A binder for this site on an acyl-CoA thioesterase from an Acidobacteriota bacterium faces a chemically mixed surface. Strands, flanked by a helix and loops, present backbone groups that need hydrogen-bond partners, nonpolar side chains that favour burial, and charges of both signs.

Target sequence: MPPFIHQLEVRFRDCDPMGHANNAVYFTYLEQTRFAHWRELWGFAPRQAPGVILAHAECDFRRPVRYGQRLDIKLTVAEVRRSSFRYEYVITDEEGRTVAEARTVQVMYDYEKERPVPVPDRIRELLMRHAG

The starting binder, a 121-residue nanobody: QVQLVESGGGLVQPGGSLRLSCAASGISIIAGIAGWYRQAPGKQRELVARSYSGGITKYADSVKGRFTISRDNDKSTVYLQMNSLKPEDTAVYYCNIIRVPAETGEWEDSWGQGTQVTVSS

Here is the predicted structure of the unmutated complex.
């Protein structure tokens, strides 16, 4: 299975007055990558998905990026637990240099009962196709 | 270390407004479940409002339409805007963040020390 890669371009509005993408905007890039992954795996928009919450997000910033740069975001499924799964991300610039690394934990969640639920078997199977 | 520091409490007249702030350090608040709880003297701590990632919120019936929870990710701060305050809202208000760290995969709660809100004429 080829790796999952989401591509995007750093927009002017993403940048601070010094011309570098604001650190907080990287979490938006990660979110877009997760939505793209879910659309590819199970074919629906995030708001139509089973309840999923973002329970952890962190990002290590290695190199600044500037307006107009194109980024590749490689996503892997690092782990699938009973009710949660962990993504790892490597963000590279056009020259293949690592600009950031990140990880997130998503939890399958029942908003009405306010508790985690098991990852459904079908979703677990699909996630495992992109396991590192 | 995750630390939560509440501010913005105080004395206010009935019908007034306050905005509580919960400054989080040691963690991004983009993820996790953020919440405000309150405890009046002699009563059990009760949920006031919750904010899930992705913008989904939940409120206690007694505060719906009057209180609003929000997050400012850039400032790592969770807010509770309290409008049309009543004497019944008098309590110590606590901030809570629940998350699942990538390293452990286990649910962890963090709580602030609380801020007093007193609604009195």
């Amino acid at each position: 299975m080829p790796p999952f890669i989401h591509q995007l371009e750093v927009r002017f509005r993403d940048c601070d007055p010094m011309g570098h993408a604001n650190n907080a905007v990287y979490f938006t890039y990660l979110e877009q990558t997760r939505f793209a992954h879910w659309r590819e795996l199970w074919g629906f928009a995030p708001r139509q998905a089973p309840g999923v919450i973002l329970a952890h997000a962190e990002c290590d910033f290695r190199r600044p990026v500037r307006y107009g740069q194109r980024l590749d975001i490689k996503l892997t499924v690092a782990e699938v637990r009973r009710s949660s799964f962990r993504y790892e991300y490597v963000i590279t610039d056009e020259e293949g240099r690592t600009v950031a690394e990140a990880r997130t934990v998503q939890v399958m969640y029942d908003y009405e009962k306010e508790r985690p639920v098991p990852v459904p078997d079908r979703i677990r199977e699909l996630l495992m196709r992109h396991a590192g | 270390q995750v630390q939560l520091v509440e501010s913005g409490g105080g004395l206010v007249q009935p019908g007034g407004s306050l905005r509580l702030s919960c400054a989080a350090s040691g963690i991004s608040i983009i993820a996790g479940i953020a919440g405000w709880y309150r405890q009046a003297p002699g009563k059990q701590r009760e949920l006031v409002a919750r904010s899930y990632s992705g913008g989904i919120t939940k409120y206690a019936d007694s505060v719906k339409g009057r209180f609003t929870i929000s997050r400012d990710n850039d400032k790592s701060t969770v807010y509770l805007q309290m409008n049309s305050l009543k004497p019944e809202d008098t309590a110590v208000y606590y901030c809570n963040i629940i998350r699942v760290p990538a390293e452990t995969g286990e649910w962890e709660d963090s709580w602030g020390q609380g801020t007093q809100v007193t609604v009195s004429s």

Structures and effects on binding are all computed predictions, not measurements. Residues are numbered sequentially along each chain, without an antibody numbering scheme. Each step edits the binder and is compared with the baseline, the best design so far.

## Step 1: positions 28 and 32

Binding-wise, the p.Ser28Tyr and p.Gly32Leu variant is predicted to be severely impaired. In the baseline's CDR1, Ser28 grazes target Phe27 and Ala57, while Gly32 forms a backbone-to-backbone hydrogen bond with target Leu54. The variant cannot be placed reliably. A side chain at 32 may obstruct that close backbone approach, though the bulky tyrosine could also contribute. Neither edit is kept.

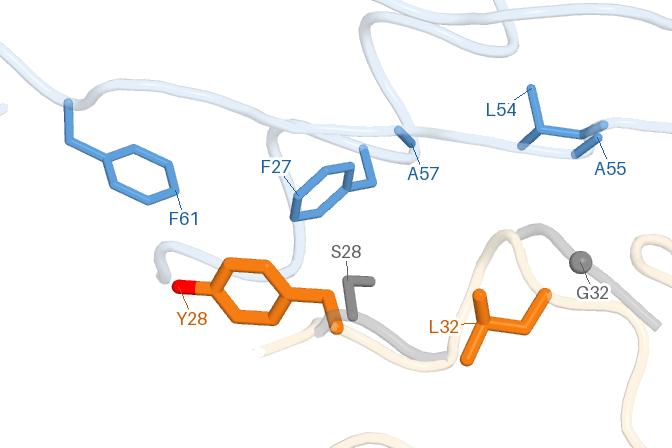
Edits p.Ser28Tyr and p.Gly32Leu near target Phe27, Leu54 and Ala57, with old side chains gray, new ones orange and target residues blue. Dashes in these pictures mark polar contacts in a single prediction; the text follows the consensus of the predictions, so the two can differ.

## Step 2: positions 52 and 100

With p.Tyr52Phe and p.Val100Asp, predicted binding goes down. Tyr52 in CDR2 rests against target Tyr109 and Tyr111. Val100 in CDR3 pairs its backbone with target Ala55 and touches that residue and target Val105. No dependable pose emerges, but placing a carboxylate against these nonpolar groups is plausibly costlier than removing a hydroxyl. The baseline stands.

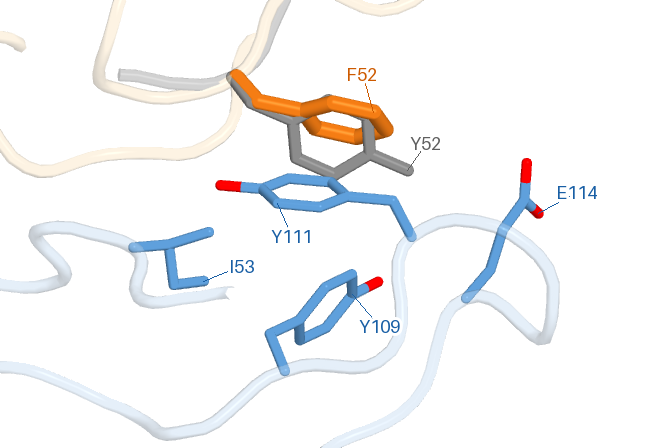
Edit p.Tyr52Phe, laid onto the baseline pose, near target Ile53, Tyr109 and Tyr111.

## Step 3: positions 33 and 103

According to the prediction, the p.Ile33Leu and p.Glu103Asp variant binds about as well as the baseline. Ile33 in CDR1 contacts target Ile53 and Tyr109, whereas leucine retains only the former. In CDR3, aspartate no longer holds a like charge near target Glu58, and binder Lys58 gains a hydrogen bond to the backbone of target Tyr111. Small gains and losses may cancel, and the edits are not adopted.

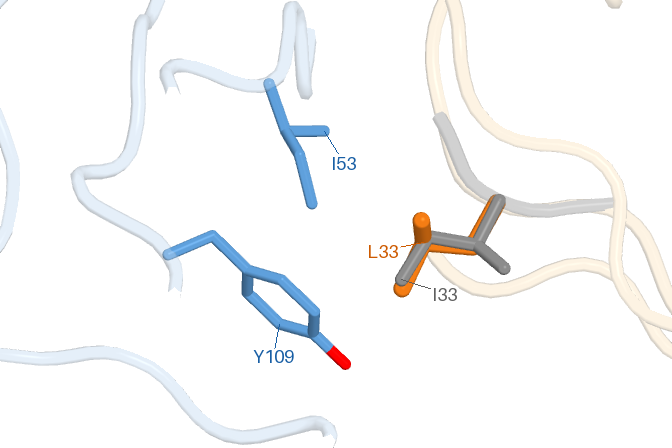
Edit p.Ile33Leu beside target Ile53 and Tyr109.

## Step 4: positions 33 and 105

The p.Ile33Tyr and p.Gly105Asp variant shows much poorer computed binding. Its position on the target is unresolved. Since leucine appears tolerable at 33, an aromatic ring may simply be too large for the space by target Ile53 and Tyr109. However, replacing Gly105, which only brushes target Arg81, could also distort CDR3. Both edits are dropped.

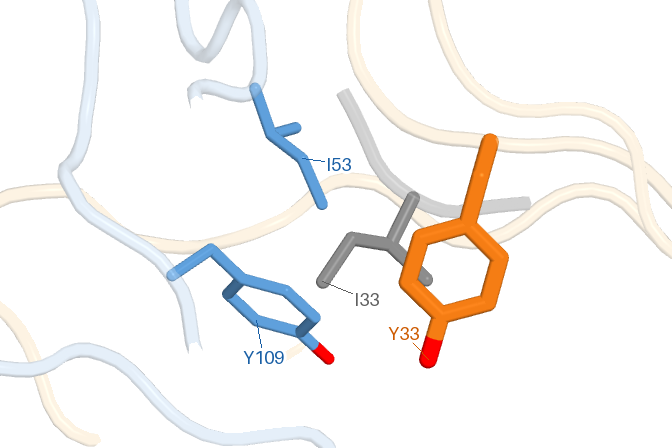
Edit p.Ile33Tyr beside target Ile53 and Tyr109.

## Step 5: positions 32 and 107

Under p.Gly32Pro and p.Trp107Phe, the modelled interaction is strongly disfavoured. Proline lacks an amide hydrogen and restricts the backbone, which could disrupt the pairing of Gly32 with target Leu54. Phenylalanine offers less surface than CDR3's Trp107, which lies against target Val107 and Pro116. With no trustworthy pose, both explanations remain inferences, and the baseline is retained.

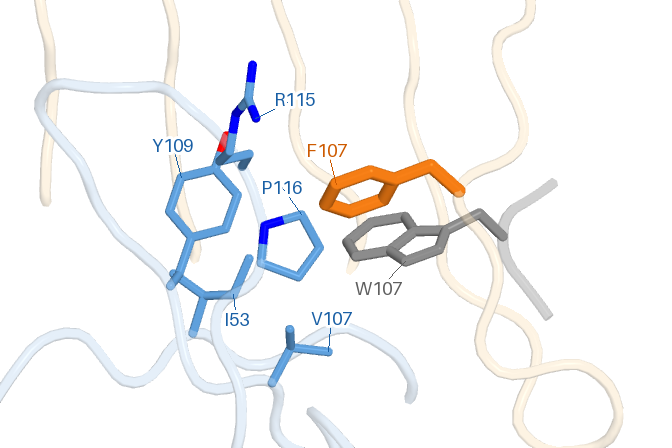
Edit p.Trp107Phe near target Val107, Tyr109 and Pro116.

## Step 6: positions 31 and 99

Once p.Ala31Val and p.Arg99Met are introduced, the nanobody is expected to become a far weaker binder. Ala31 in CDR1 nestles against the target strand from Leu54 to Ala57, while Arg99 in CDR3 only skims target Ala55 and His56. The variant finds no settled placement. Crowding by the branched valine is a reasonable suspect, although its effect is not isolated. Neither edit survives.

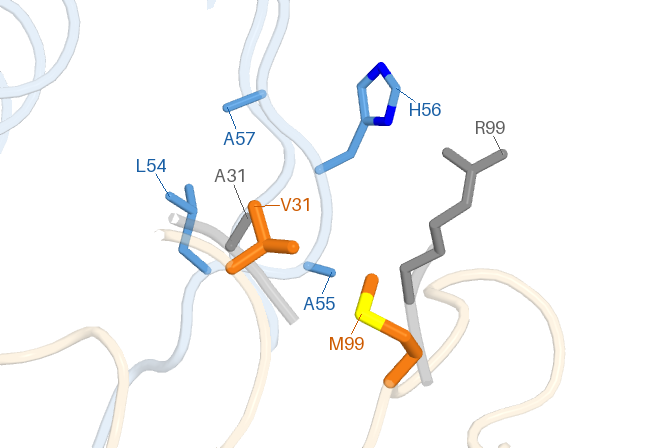
Edits p.Ala31Val and p.Arg99Met along target Leu54 to Ala57.

## Step 7: positions 31 and 50

For p.Ala31Tyr with p.Arg50Leu, predicted binding is heavily impaired. Tyrosine puts a whole ring where a methyl group meets the target strand, and leucine cannot reproduce the salt bridge from Arg50 in CDR2 to target Glu114. Either could explain why the modelled pose becomes uncertain. The baseline is unchanged.

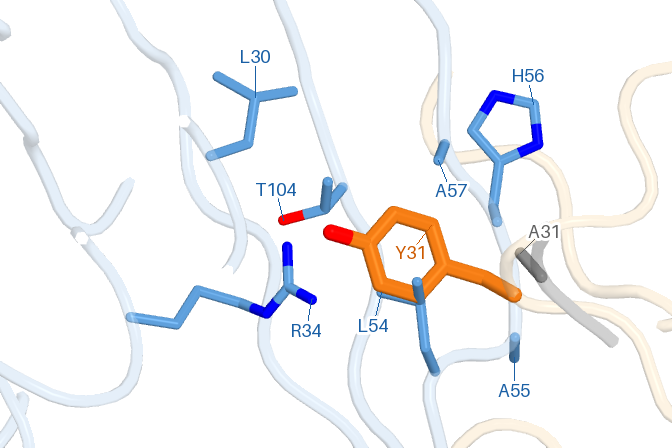
Edit p.Ala31Tyr, laid onto the baseline pose, near target Leu54 to Ala57.

## Step 8: positions 32 and 52

With p.Gly32Gln and p.Tyr52Phe, computed binding falls steeply, and the edits are discarded. No reliable arrangement replaces the baseline contacts with target Leu54, Tyr109 and Tyr111. The same phenylalanine accompanies a smaller predicted loss in step 2, which casts suspicion on glutamine. Leucine, proline and glutamine at 32 all accompany large losses, suggesting that this position needs glycine's small size or backbone freedom.

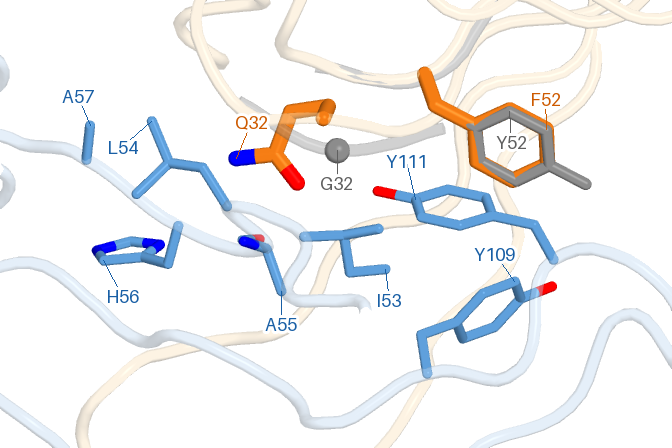
Edits p.Tyr52Phe and p.Gly32Gln, laid onto the baseline pose, near target Leu54, Tyr109 and Tyr111.

## Step 9: positions 100 and 101

The prediction has the p.Val100Phe and p.Pro101Leu variant binding far worse than the baseline. It has no well-defined pose. Phenylalanine may fit less well than valine against target Ala55 and Val105. Pro101 makes only a glancing contact with target His56, but its rigid ring may help shape CDR3 for backbone pairing. Both original residues stay.

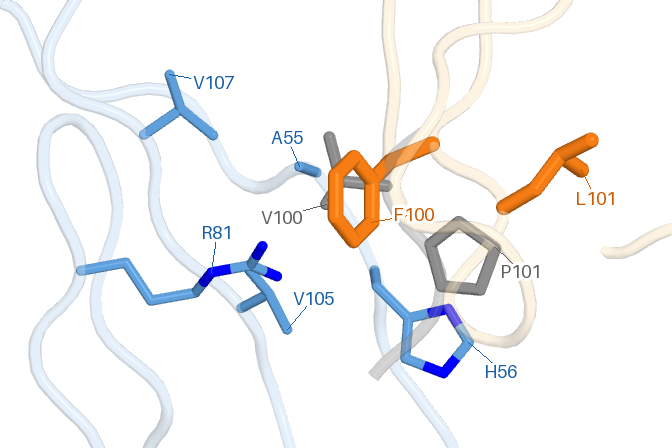
Edits p.Val100Phe and p.Pro101Leu near target Ala55, His56 and Val105.

## Step 10: positions 31 and 100

The p.Ala31Ser and p.Val100Thr variant displays much poorer predicted binding. Both edits roughly preserve size but introduce a hydroxyl where a nonpolar group meets the target strand around Ala55. Burying a hydroxyl without a partner costs energy, so polarity may be the problem, though the pose is too uncertain to confirm it. The pair is set aside.

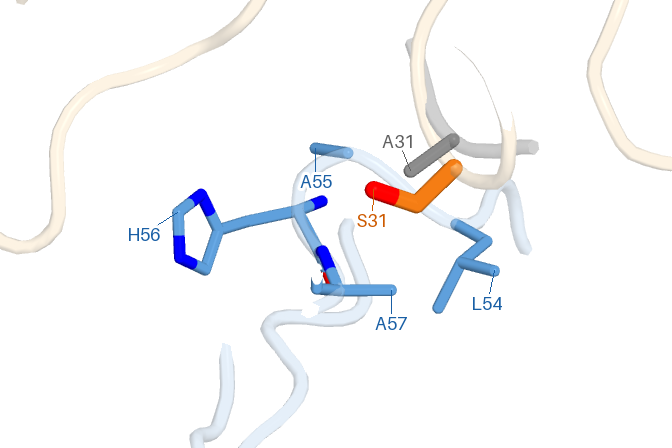
Edit p.Ala31Ser, laid onto the baseline pose, beside target Leu54 to Ala57.

## Step 11: positions 52 and 102

Under p.Tyr52Asn and p.Ala102Tyr, the computed interaction is essentially unaffected. Asn52 touches target Ile53 but gives up the aromatic contacts with target Tyr109 and Tyr111. In CDR3, Ala102 reaches only target Arg103, whereas tyrosine also covers target His56, Arg86, Glu88, Thr104 and Val105, and hydrogen-bonds to that glutamate. A gain at 102 may be masking a loss at 52. The baseline remains.

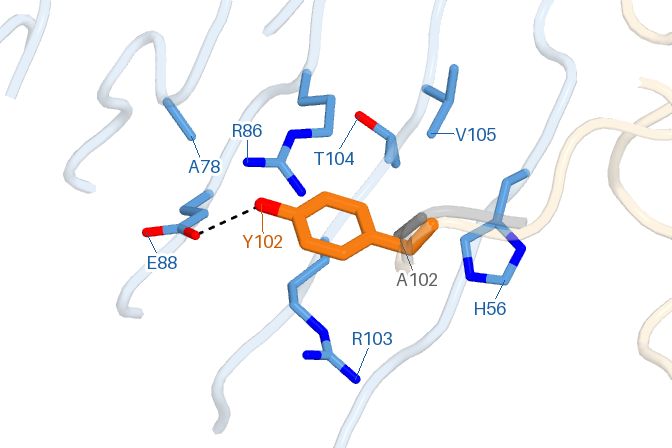
Edit p.Ala102Tyr among target His56, Arg86, Glu88, Arg103 and Val105.

## Step 12: positions 28 and 102

Once p.Ser28Val and p.Ala102Met are introduced, the nanobody becomes a far tighter binder in the prediction. Valine turns serine's marginal contact with target Phe27 and Ala57 into steady packing. Methionine extends beyond target Arg103 to target His56, Arg86 and Val105, and binder Trp107 gains contact with target Tyr109. Both edits plausibly bury more nonpolar surface, with flexible methionine suited to lying along arginine's hydrocarbon stem. Their shares cannot be separated, and both enter the baseline.

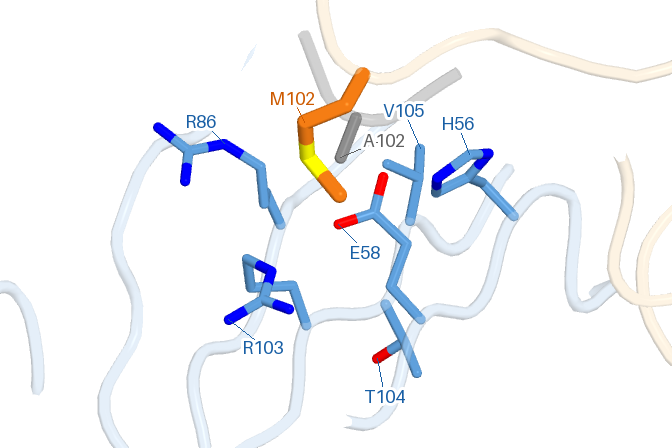
Edit p.Ala102Met among target His56, Arg86, Arg103 and Val105.

## Step 13: positions 50 and 99

Binding-wise, the p.Arg50Lys and p.Arg99Gln variant is predicted to be improved. Lysine preserves the salt bridge to target Glu114. Where arginine only skims the strand, glutamine settles against target Ala55 and hydrogen-bonds to target His56, suggesting that a shorter, neutral amide fits better. Binder Met102 also gains target Thr104, while binder Ile33 loses target Tyr109. Neither edit is tested alone, and both are carried forward.

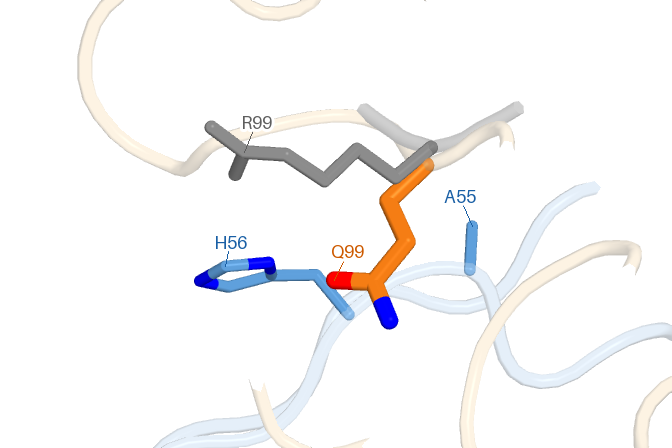
Edit p.Arg99Gln beside target Ala55 and His56.

## Step 14: positions 30 and 58

With p.Ile30Tyr and p.Lys58Tyr, expected binding drops sharply. In CDR1, Tyr30 keeps isoleucine's contacts with target Phe27 and Leu54 and adds a hydrogen bond to target Glu31. In CDR2, Tyr58 makes no lasting contact, forfeiting lysine's packing and salt bridge with target Glu114 and its hydrogen bond to the backbone of target Tyr111. Loss of the lysine is therefore the likelier cause. The edits are rejected.

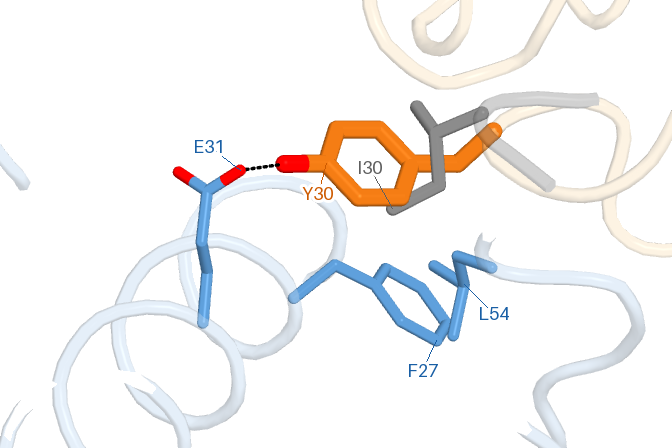
Edit p.Ile30Tyr near target Phe27, Glu31 and Leu54.

## Step 15: positions 30 and 98

According to the prediction, the p.Ile30Leu and p.Ile98Lys variant binds better than the baseline. Leu30 stays against target Phe27 but loses target Leu54, and position 98 in CDR3 has no persistent target contact as either isoleucine or lysine. The contacts do not explain the gain. Both edits join the baseline.

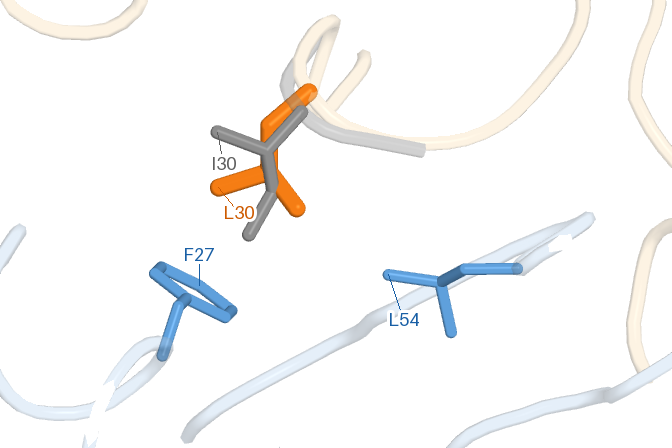
Edit p.Ile30Leu near target Phe27 and Leu54.

## Step 16: positions 100 and 104

The p.Val100Tyr and p.Thr104Glu variant shows poorer modelled binding. Tyr100 keeps the backbone pairing with target Ala55, adds a backbone hydrogen bond to target His56, and shifts its packing from target Ala55 and Val105 to Val105 and Val107. Glu104, like the threonine it replaces, only grazes target Arg81.

Elsewhere, binder Gln99 loses its hydrogen bond to target His56, binder Lys58 loses its packing against target Glu114, and binder Met102 trades target Thr104 for Glu58. A ring can evidently be accommodated at 100, but perhaps only by disturbing other contacts. Neither edit is kept.

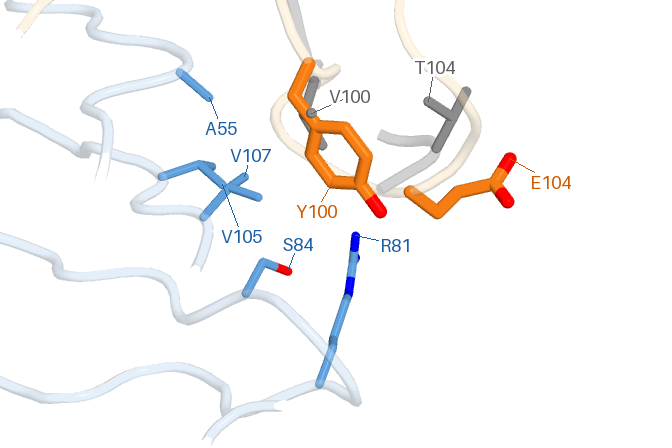
Edits p.Val100Tyr and p.Thr104Glu near target Ala55, Arg81, Val105 and Val107.

## What the target wants

The best design is that of step 15, carrying p.Ser28Val, p.Ile30Leu, p.Arg50Lys, p.Ile98Lys, p.Arg99Gln and p.Ala102Met. It is predicted to bind far better than the start, with a confidently modelled interface.

Final sequence: QVQLVESGGGLVQPGGSLRLSCAASGIVILAGIAGWYRQAPGKQRELVAKSYSGGITKYADSVKGRFTISRDNDKSTVYLQMNSLKPEDTAVYYCNIKQVPMETGEWEDSWGQGTQVTVSS

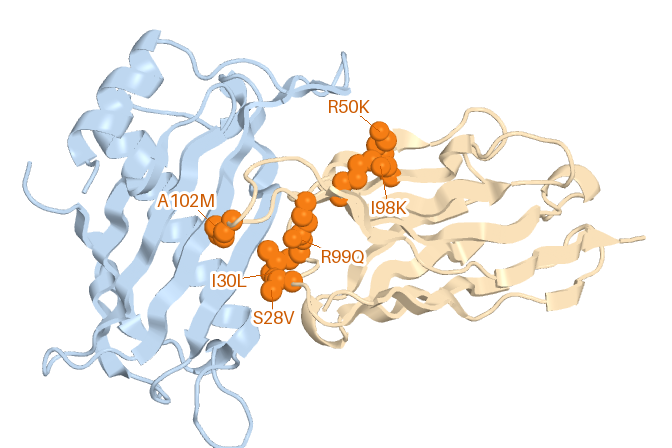
The final complex, with the target pale blue, the binder pale orange and side chains that differ from the start as orange spheres.

The predictions favour a close fit along the target strand from Ile53 to Ala57. Binder Gly32 and Val100 pair with its backbone, Ala31 supplies a small nonpolar contact, Ile33 an aliphatic one, and Gln99 an amide for target His56.

Around that core, they favour aliphatic residues at binder 28 and 30 against target Phe27, and a long, largely nonpolar side chain at 102 reaching target His56, Arg86, Arg103 and Val105. Binder Tyr52 covers target Tyr109 and Tyr111, Trp107 covers target Val107 and Pro116, and positive charges at binder 50 and 58 meet target Glu114.

The predictions argue against replacing binder Gly32, adding bulk or polarity at 31 or 100, placing a ring at 33, or removing either positive charge. Because every step pairs its edits, these preferences are inferences, best supported where different substitutions at one position agree.